# Designing a minibinder against a ribosomal RNA methyltransferase

How does a small protein grip a surface that is partly backbone and partly grease? This site on ribosomal RNA small subunit methyltransferase G, from Porphyromonas, presents a strand edge that needs hydrogen-bond partners, flanked by nonpolar and charged side chains.

Target sequence: MPITPTTTPTEQLDRLLRQFPALSPTATQQLTALYPLYREWNARINVISRRDIDNLYLHHVMHSLALAWLLPDEPTSFTIADVGCGGGFPSIPLAILFPQYQFLLIDSIAKKLHVAQSIADEIGLTNVSTHHTRVESCDLCCDYVVSRAAMPLELLHKYTQHMLHGSTAPRTGIYCLKGGDLSEEIAQAGVTAQLTAISTLADYPDYYQDKWIVYVAKQGKRTN

Starting binder, 84 residues: MRSPFDLPLAESRRRRYPGFTLTQKRYRSPATGRITQVEIEIRDADGSLALKLIRGAPKDSTAEADALIREYRELRAAQAAAAR

Predicted structure:
């Protein structure tokens, strides 16, 4: 079934910007540029469903920026790894919002990383680097892992613990975007998980009624 | 068709706070008779589920409940500050 947008990309952007009234002119300009750029790139390399590209701001950018409510907002330059970043979600919107943080965009699909890198370059982001690798083989270190990829929580946890090992940042861990009933997935992962309902964070449409931020602390395995 | 993770509820306790409620649910393994999972939920005053903690059976979940309340209050304070 195609997703028919109820609002234009401009109206969606206006709704988003009302949630972040203190954004710099640079960040506002960078967010505004995302729709024309993703629409152009997505016609060549499909990183967002063609039926959903006109919902870029409501379904992809606002989704990504939900993480901003839980991530620290500090002058300290933390490093954030985006595992399975695809065309740059959640990382590109977060990098716009947090120019002081460094974002490591990790994906095994080179064409998707090319889109993400190209868009980052075109909007002038300097806090993004792309890494064409499988996460289980990745030697990078970070303070936080973010992800919207479909990877099961068990594997995400297993493959990223070595990246978080040396961090002393506050609330170091995994912050991933998932939907639906997560009880079985969390039980299979064997972790303690904190779920935050995205629909309660800001002016989010009903699309978000079953969407969560799932937080797993760096040593977040279940303990008895 | 039963999921192996569909554990029977053993206990549910609710505490009311100004502006929200906290519910602790404990689940028992039919195989061992032991509590094997705990869920702690925080709901806004209108009943909307805001935060949920899912963990394996602890000896004591008071510290986790207190930490979750602190997280909830910090989150709502940040949202109120952003709305100004």
């Amino acid at each position: 079934m195609p997703i028919t947008p109820t609002t234009t990309p401009t109206e969606q952007l206006d709704r988003l910007l009302r949630q972040f009234p203190a954004l710099s002119p640079t960040a506002t300009q960078q967010l505004t540029a995302l729709y024309p750029l993703y629409r152009e790139w997505n016609a060549r390399i499909n990183v967002i469903s063609r039926r959903d590209i006109d919902n870029l701001y409501l379904h992809h950018v606002m989704h990504s920026l939900a993480l901003a409510w839980l991530l620290p907002d500090e002058p300290t330059s933390f490093t954030i790894a985006d595992v399975g970043c695809g065309g740059g979600f959640p990382s590109i919107p977060l990098a716009i919002l947090f120019p002081q943080y460094q974002f490591l965009l990790i994906d095994s699909i080179a064409k998707k990383l090319h889109v993400a890198q190209s868009i980052a370059d075109e909007i002038g982001l300097t806090n993004v680097s792309t890494h064409h690798t499988r996460v289980e083989s990745c030697d990078l270190c970070c303070d936080y892992v973010v992800s919207r990829a479909a990877m099961p929580l068990e594997l995400l946890h297993k493959y990223t613990q070595h990246m978080l090992h040396g961090s002393t940042a506050p609330r170091t861990g995994i912050y991933c975007l998932k939907g639906g009933d997560l009880s079985e997935e969390i039980a299979q992962a064997g972790v303690t998980a904190q779920l935050t309902a995205i629909s309660t964070l800001a002016d989010y449409p009903d699309y978000y009624q079953d969407k969560w931020i799932v937080y797993v602390a760096k040593q977040g395995k279940r303990t008895n | 068709m039963r999921s192996p993770f569909d554990l029977p509820l053993a206990e549910s306790r609710r505490r009311r706070y100004p502006g929200f409620t906290l519910t602790q649910k404990r689940y028992r393994s039919p195989a061992t008779g032991r509590i094997t999972q705990v869920e702690i939920e925080i709901r806004d005053a209108d009943g909307s589920l805001a935060l949920k903690l899912i963990r394996g059976a602890p000896k004591d979940s008071t510290a986790e409940a207190d930490a979750l309340i602190r997280e909830y209050r910090e989150l709502r304070a940040a949202q109120a500050a952003a709305a100004r």

The binder lays its fourth strand along target residues 193 to 197, while its helix reaches target Trp69 and Leu201. All structures and binding effects here come from computation, and none has been measured. Every mutation is in the binder, and each mutant is made from, and compared with, the best design so far.

## 1. Positions 52, 57 and 79

This mutant has glutamine in place of Lys52, proline in place of Ala57 and valine in place of Gln79. Lys52 pairs backbones with target Leu195, Ala57 lacks steady contact, and helical Gln79 packs on target Trp69 and Leu201 while hydrogen-bonding to the backbone of Thr200 and Leu201. True or false: predicted binding weakens.

Result: True, greatly. Gln52 keeps the pairing and Pro57 adds no contact; Val79 keeps the packing but loses the hydrogen bonds. No single mutation can be blamed.

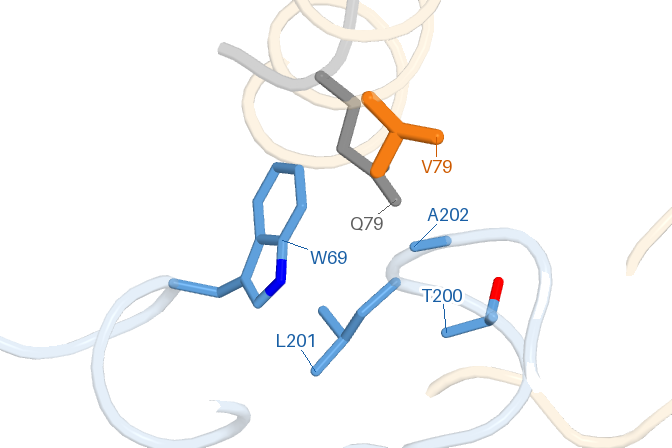
Valine in place of Gln79 near target Trp69 and Leu201, with the old side chain gray, the new orange and target residues blue. Here and below, any dashes link polar atoms that lie close in one sampled model; only those that persist from model to model count as bonds in the text.

## 2. Positions 52 and 59

Would glutamine in place of strand-paired Lys52, with arginine in place of Lys59, a loop residue without steady contact, be a step backward?

Result: Yes, predicted binding worsens sharply. The pairing survives and Arg59 reaches target Thr223, but binder Arg55 leaves target Thr192. Perhaps the lysine's charge or length matters.

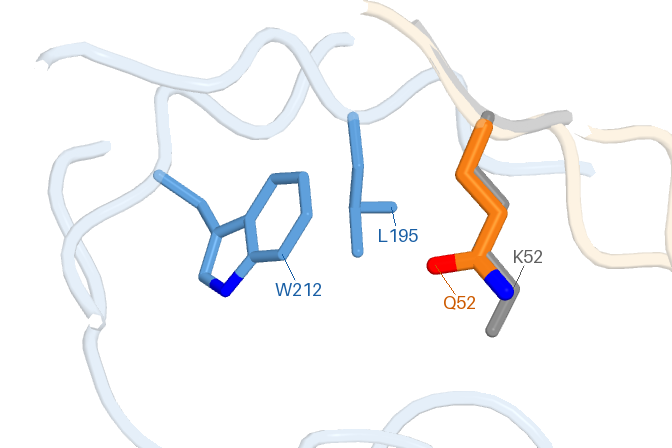
Glutamine in place of Lys52, beside target Leu195 and Trp212.

## 3. Positions 37 and 68

Gln37, on the third strand, grazes target Ala187; helical Leu68 rests on target Gln194. True or false: leucine in place of Gln37 and arginine in place of Leu68 strengthen predicted binding.

Result: False; it gets far weaker. The complex cannot be modelled with confidence, so contacts offer no explanation.

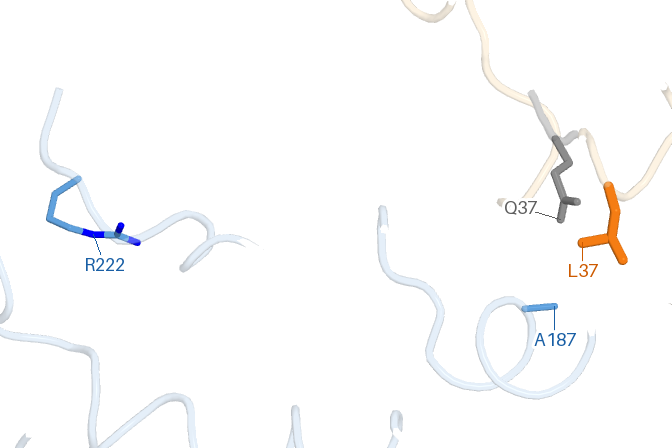
Leucine in place of Gln37, with target Ala187 and Arg222.

## 4. Positions 50, 71 and 79

Ala50 pairs backbones with target Ala197, helical Glu71 forms a salt bridge with target Arg171, and Gln79 lies against target Trp69 and Leu201. What do valine in place of Ala50, aspartate in place of Glu71 and valine in place of Gln79 do?

Result: They boost predicted binding, and all three carry forward. Val50, a branched residue suited to strands, adds packing on target Thr200. Asp71 keeps the salt bridge and hydrogen-bonds to target Gln194. Val79 retains the nonpolar contacts, so glutamine's hydrogen bonds seem dispensable, though the credit cannot be divided.

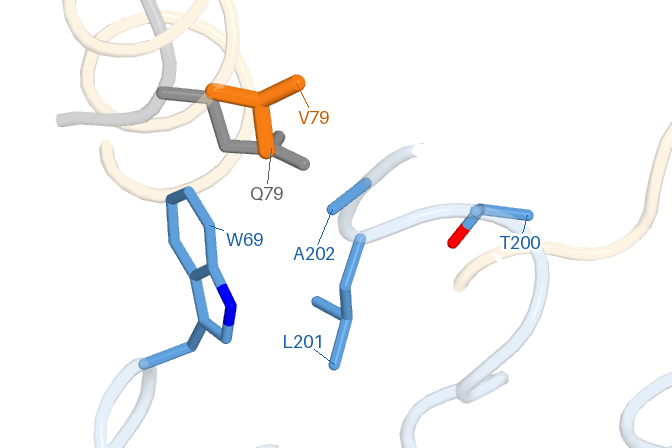
Valine in place of Gln79, beside target Trp69, Thr200 and Leu201.

## 5. Positions 53 and 68

Strand residue Leu53 covers target Thr192 and Gln194, which Leu68 also touches. True or false: valine in place of Leu53 and arginine in place of Leu68 make a weaker predicted binder.

Result: True, much weaker. The binder docks differently, with Val53 against target Leu195 and Trp212 and Arg68 disengaged. The leucines may help fix its orientation.

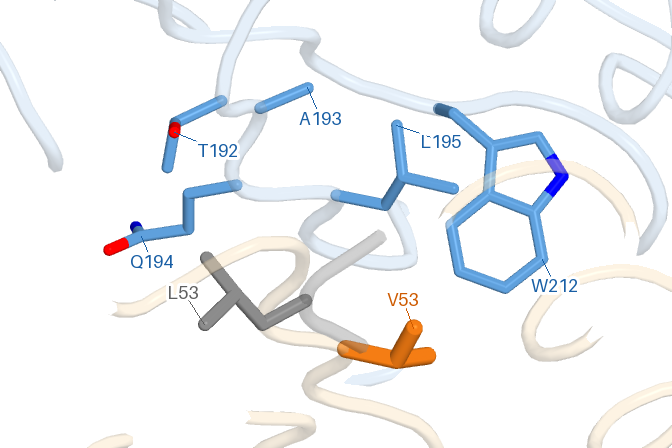
Valine in place of Leu53, with target residues 192 to 195 and Trp212.

## 6. Positions 5 and 81

Neither loop residue Phe5 nor helical Ala81 holds a steady target contact in the best design so far. Would lysine in place of Phe5 and threonine in place of Ala81 be a setback?

Result: No, predicted binding stands still. Lys5 only brushes target Asp181 and Thr81 stays clear, so little seems at stake. Neither is kept.

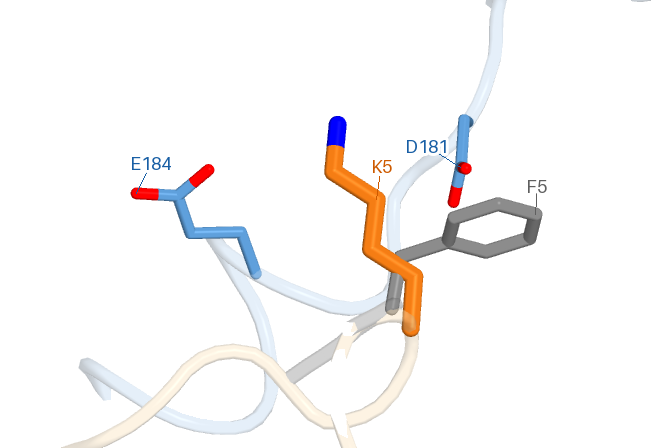
Lysine in place of Phe5, near target Asp181 and Glu184.

## 7. Positions 52 and 59

Lys52 still pairs with target Leu195, and Lys59 remains unengaged. True or false: glutamine in place of Lys52 and arginine in place of Lys59 strengthen predicted binding in this newer background.

Result: False; it falls steeply again. The pairing persists and Arg59 finds no lasting partner, leaving the loss unexplained.

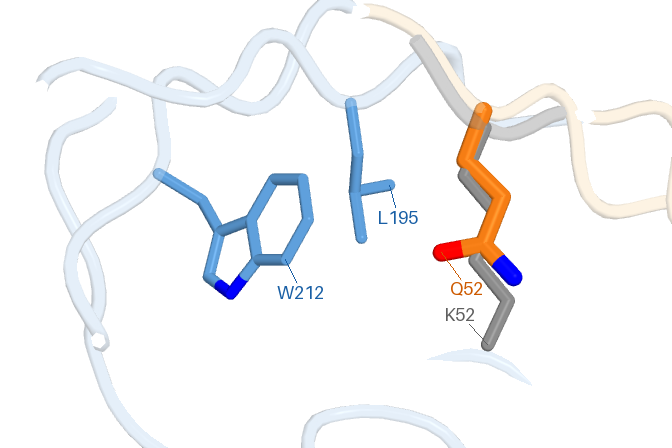
Glutamine in place of Lys52, near target Leu195 and Trp212.

## 8. Positions 52 and 68

How do tyrosine in place of Lys52, opposite target Leu195, and isoleucine in place of Leu68, against target Gln194, change things?

Result: They severely erode predicted binding, and no reliable docking emerges. Isoleucine's branching suits helices less than leucine's, but tyrosine could equally be responsible.

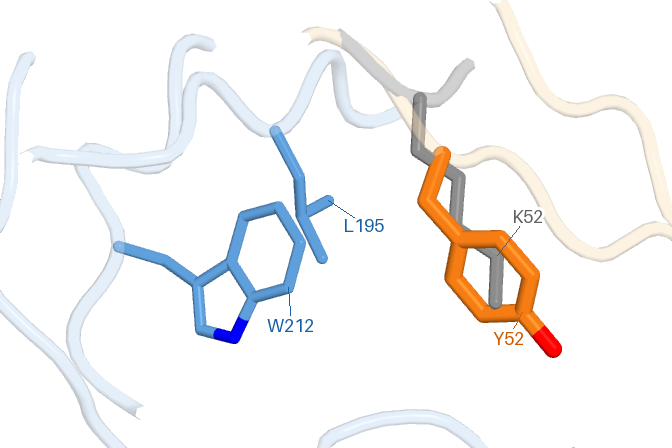
Tyrosine in place of Lys52, with target Leu195 and Trp212.

## 9. Positions 52, 53 and 78

Take glutamine in place of strand-paired Lys52, valine in place of Leu53, which covers target Thr192 and Gln194, and arginine in place of helical Ala78, which grazes target Trp69. True or false: predicted binding weakens.

Result: True. Arg78 packs on Trp69 and hydrogen-bonds to the target backbone at Ala68, Trp69 and Leu71. However, the shorter Val53 loses Thr192, and binder Val79 loses target Leu201. The strand mutations may outweigh a useful arginine.

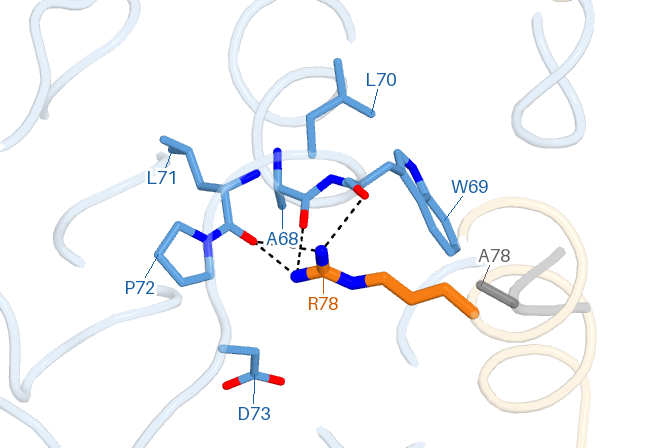
Arginine in place of Ala78, beside target residues 68 to 73.

## 10. Positions 37, 68 and 82

Gln37 skims target Ala187, Leu68 meets target Gln194, and helical Ala82 rests on target Trp69. Would leucine in place of Gln37, arginine in place of Leu68 and glycine in place of Ala82 be a step backward?

Result: Yes, a large one in predicted binding. Leu37 packs on Ala187 and Arg68 on Gln194, but Arg68 also approaches target Arg171, suggesting repulsion. Gly82 gives up Trp69, and binder Asp71 loses its hydrogen bond to Gln194.

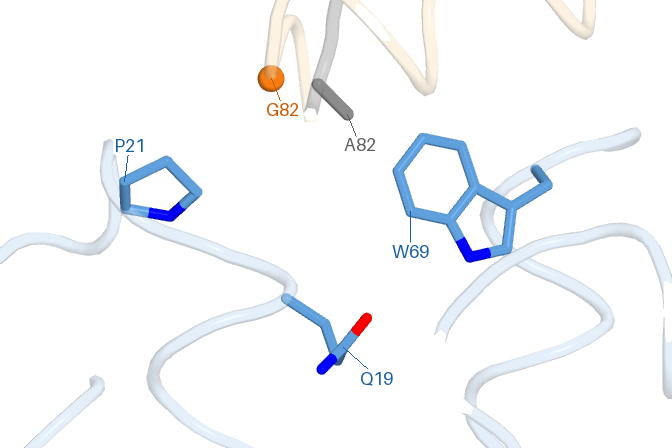
Glycine in place of Ala82, near target Pro21 and Trp69.

## 11. Positions 52, 53 and 59

Lys52 and Leu53 line the target strand, while Lys59 has no steady partner. True or false: glutamine in place of Lys52, valine in place of Leu53 and arginine in place of Lys59 strengthen predicted binding.

Result: False; it becomes far weaker. Gln52 now packs on target Leu195, but binder Ile54 loses that contact, Val53 loses target Thr192 and Val79 loses target Leu201. The strand probably sits less snugly.

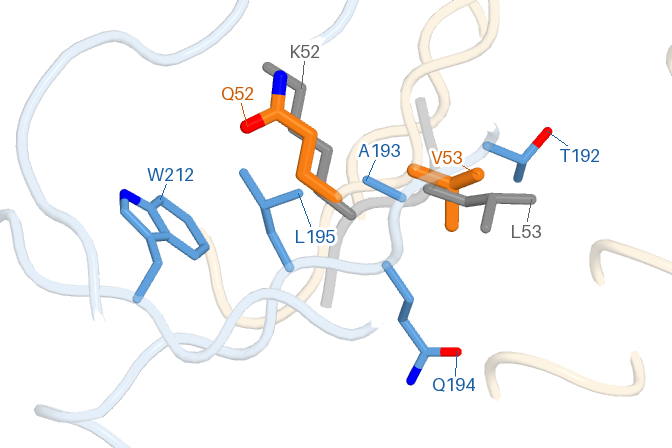
Glutamine in place of Lys52 and valine in place of Leu53, along target residues 192 to 195 and Trp212.

## 12. Positions 3, 55 and 75

Loop residue Ser3 brushes target Glu184, strand residue Arg55 lies on target Thr192, and helical Leu75 meets target Leu201. What follows from lysine in place of Ser3, glutamine in place of Arg55 and threonine in place of Leu75?

Result: Predicted binding declines. Lys3 and Gln55 keep their predecessors' contacts, but Thr75 only skims target Leu70 and Leu201. Lost hydrophobic packing is a plausible cause.

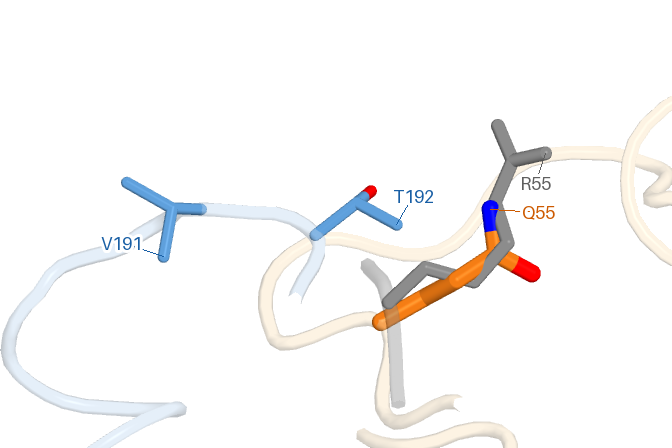
Glutamine in place of Arg55, beside target Val191 and Thr192.

## 13. Positions 50, 51 and 71

Val50 pairs with target Ala197, Leu51 rests on target Thr196, and Asp71 engages target Arg171 and Gln194. True or false: prolines in place of Val50 and Leu51, with alanine in place of Asp71, weaken predicted binding.

Result: True, drastically, and no dependable complex emerges. Proline lacks the backbone NH used in strand pairing, and alanine cannot form a salt bridge; either could matter.

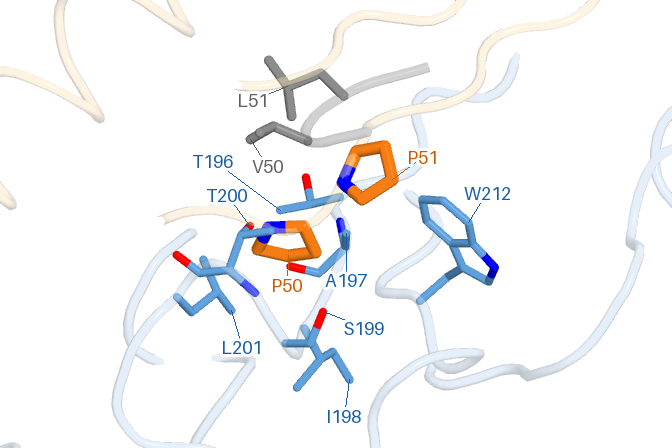
Prolines in place of Val50 and Leu51, overlaid on the earlier design's pose beside target residues 196 to 201.

## 14. Positions 55 and 78

Would serine in place of Arg55, which touches target Thr192, and arginine in place of Ala78, which grazes target Trp69, be a step backward?

Result: No, a predicted step forward, and both are kept. Ser55 retains Thr192, although binder Asp71 loses its hydrogen bond to target Gln194. Arg78 again packs on Trp69 and bonds to the target backbone at Ala68, Trp69 and Leu71. Arginine suits carbonyls exposed at a helix end, which may explain the gain, though serine could contribute.

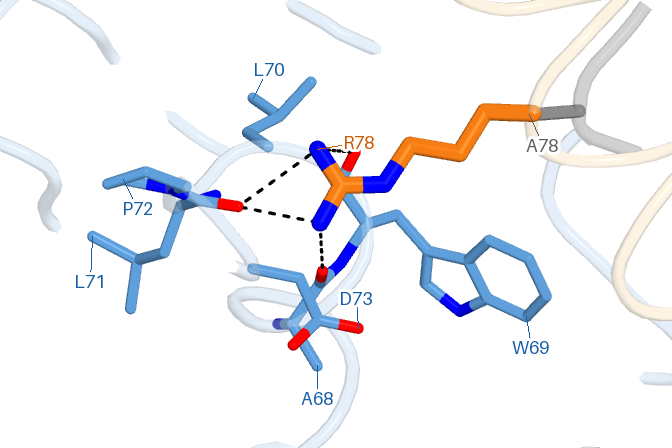
Arginine in place of Ala78, with target Ala68, Trp69 and Leu71.

## 15. Positions 59 and 83

Neither Lys59 nor helical Ala83 steadily touches the target. True or false: arginine in place of Lys59 and serine in place of Ala83 strengthen predicted binding.

Result: False; it is essentially unchanged. Neither engages the target, and neither is kept. Arg59 appears harmless, casting suspicion on Gln52 in mutants 2 and 7.

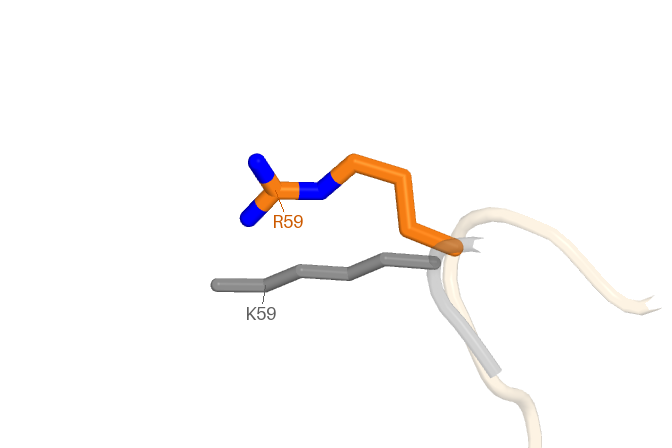
Arginine in place of Lys59, with no target residue close enough to draw.

## 16. Positions 55, 68 and 78

Ser55 touches target Thr192, Leu68 meets target Gln194, and Arg78 grips the target backbone around Trp69. How do glutamate in place of Ser55 and isoleucines in place of Leu68 and Arg78 affect the complex?

Result: They sharply erode predicted binding. Glu55 and Ile68 make only glancing contact. Ile78 still packs on Trp69 but cannot replace arginine's hydrogen bonds, probably part of the cost.

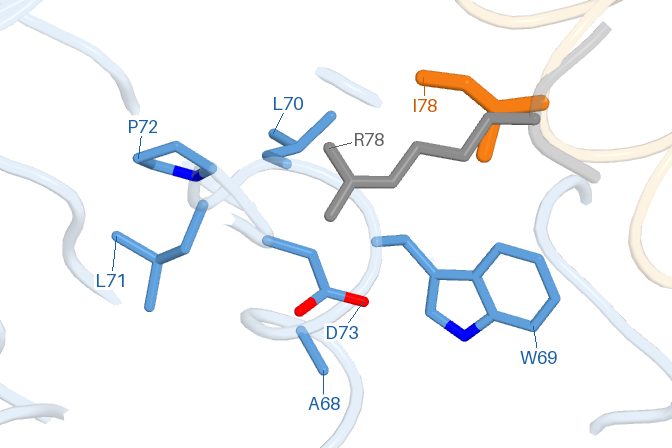
Isoleucine in place of Arg78, beside target residues 68 to 73.

## 17. Positions 37, 50 and 52

Gln37 now hydrogen-bonds to target Arg222, while Val50 and Lys52 pair with the target strand. True or false: leucine in place of Gln37, isoleucine in place of Val50 and tryptophan in place of Lys52 weaken predicted binding.

Result: True. Ile50 keeps valine's contacts and Trp52 adds packing on target Leu195 and Trp212. Yet Leu37 forfeits the hydrogen bond and binder Leu53 leaves target Gln194, losses that extra bulk apparently cannot repay.

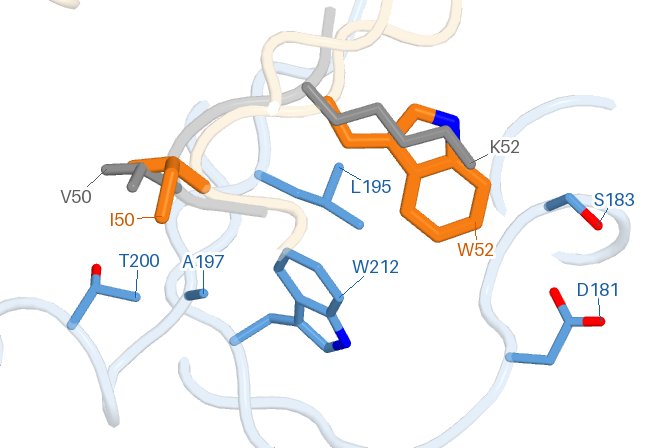
Tryptophan in place of Lys52 and isoleucine in place of Val50, near target Leu195, Thr200 and Trp212.

## What this target wants

Mutant 14 is the best overall, with Val50, Ser55, Asp71, Arg78 and Val79. Its interface is modelled confidently, and its predicted binding far exceeds the starting design's.

Final binder: MRSPFDLPLAESRRRRYPGFTLTQKRYRSPATGRITQVEIEIRDADGSLVLKLISGAPKDSTAEADALIRDYRELRARVAAAAR

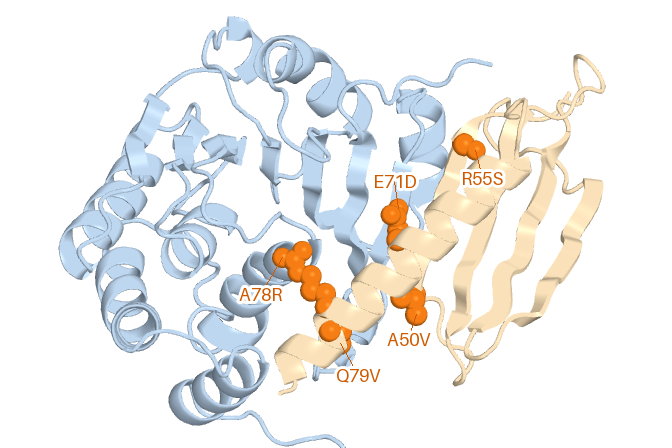
The final complex, target pale blue and binder pale orange, with side chains that differ from the start as orange spheres.

The predictions favor an unbroken binder strand, with Val50, Lys52 and Ile54 pairing with target Ala197, Leu195 and Ala193, and nonpolar Leu51 and Leu53 packing alongside. On the binder's helix, they favor leucine at 68 against target Gln194, an acid at 71 facing target Arg171, and arginine at 78 for the backbone around target Trp69. Nonpolar residues at 75, 79 and 82 cover target Leu201 and Trp69.

They disfavor prolines in the strand, valine at 53, leucine at 37, threonine at 75, and replacing Lys52 or Leu68. These mutations always come with others, so each warning remains an inference.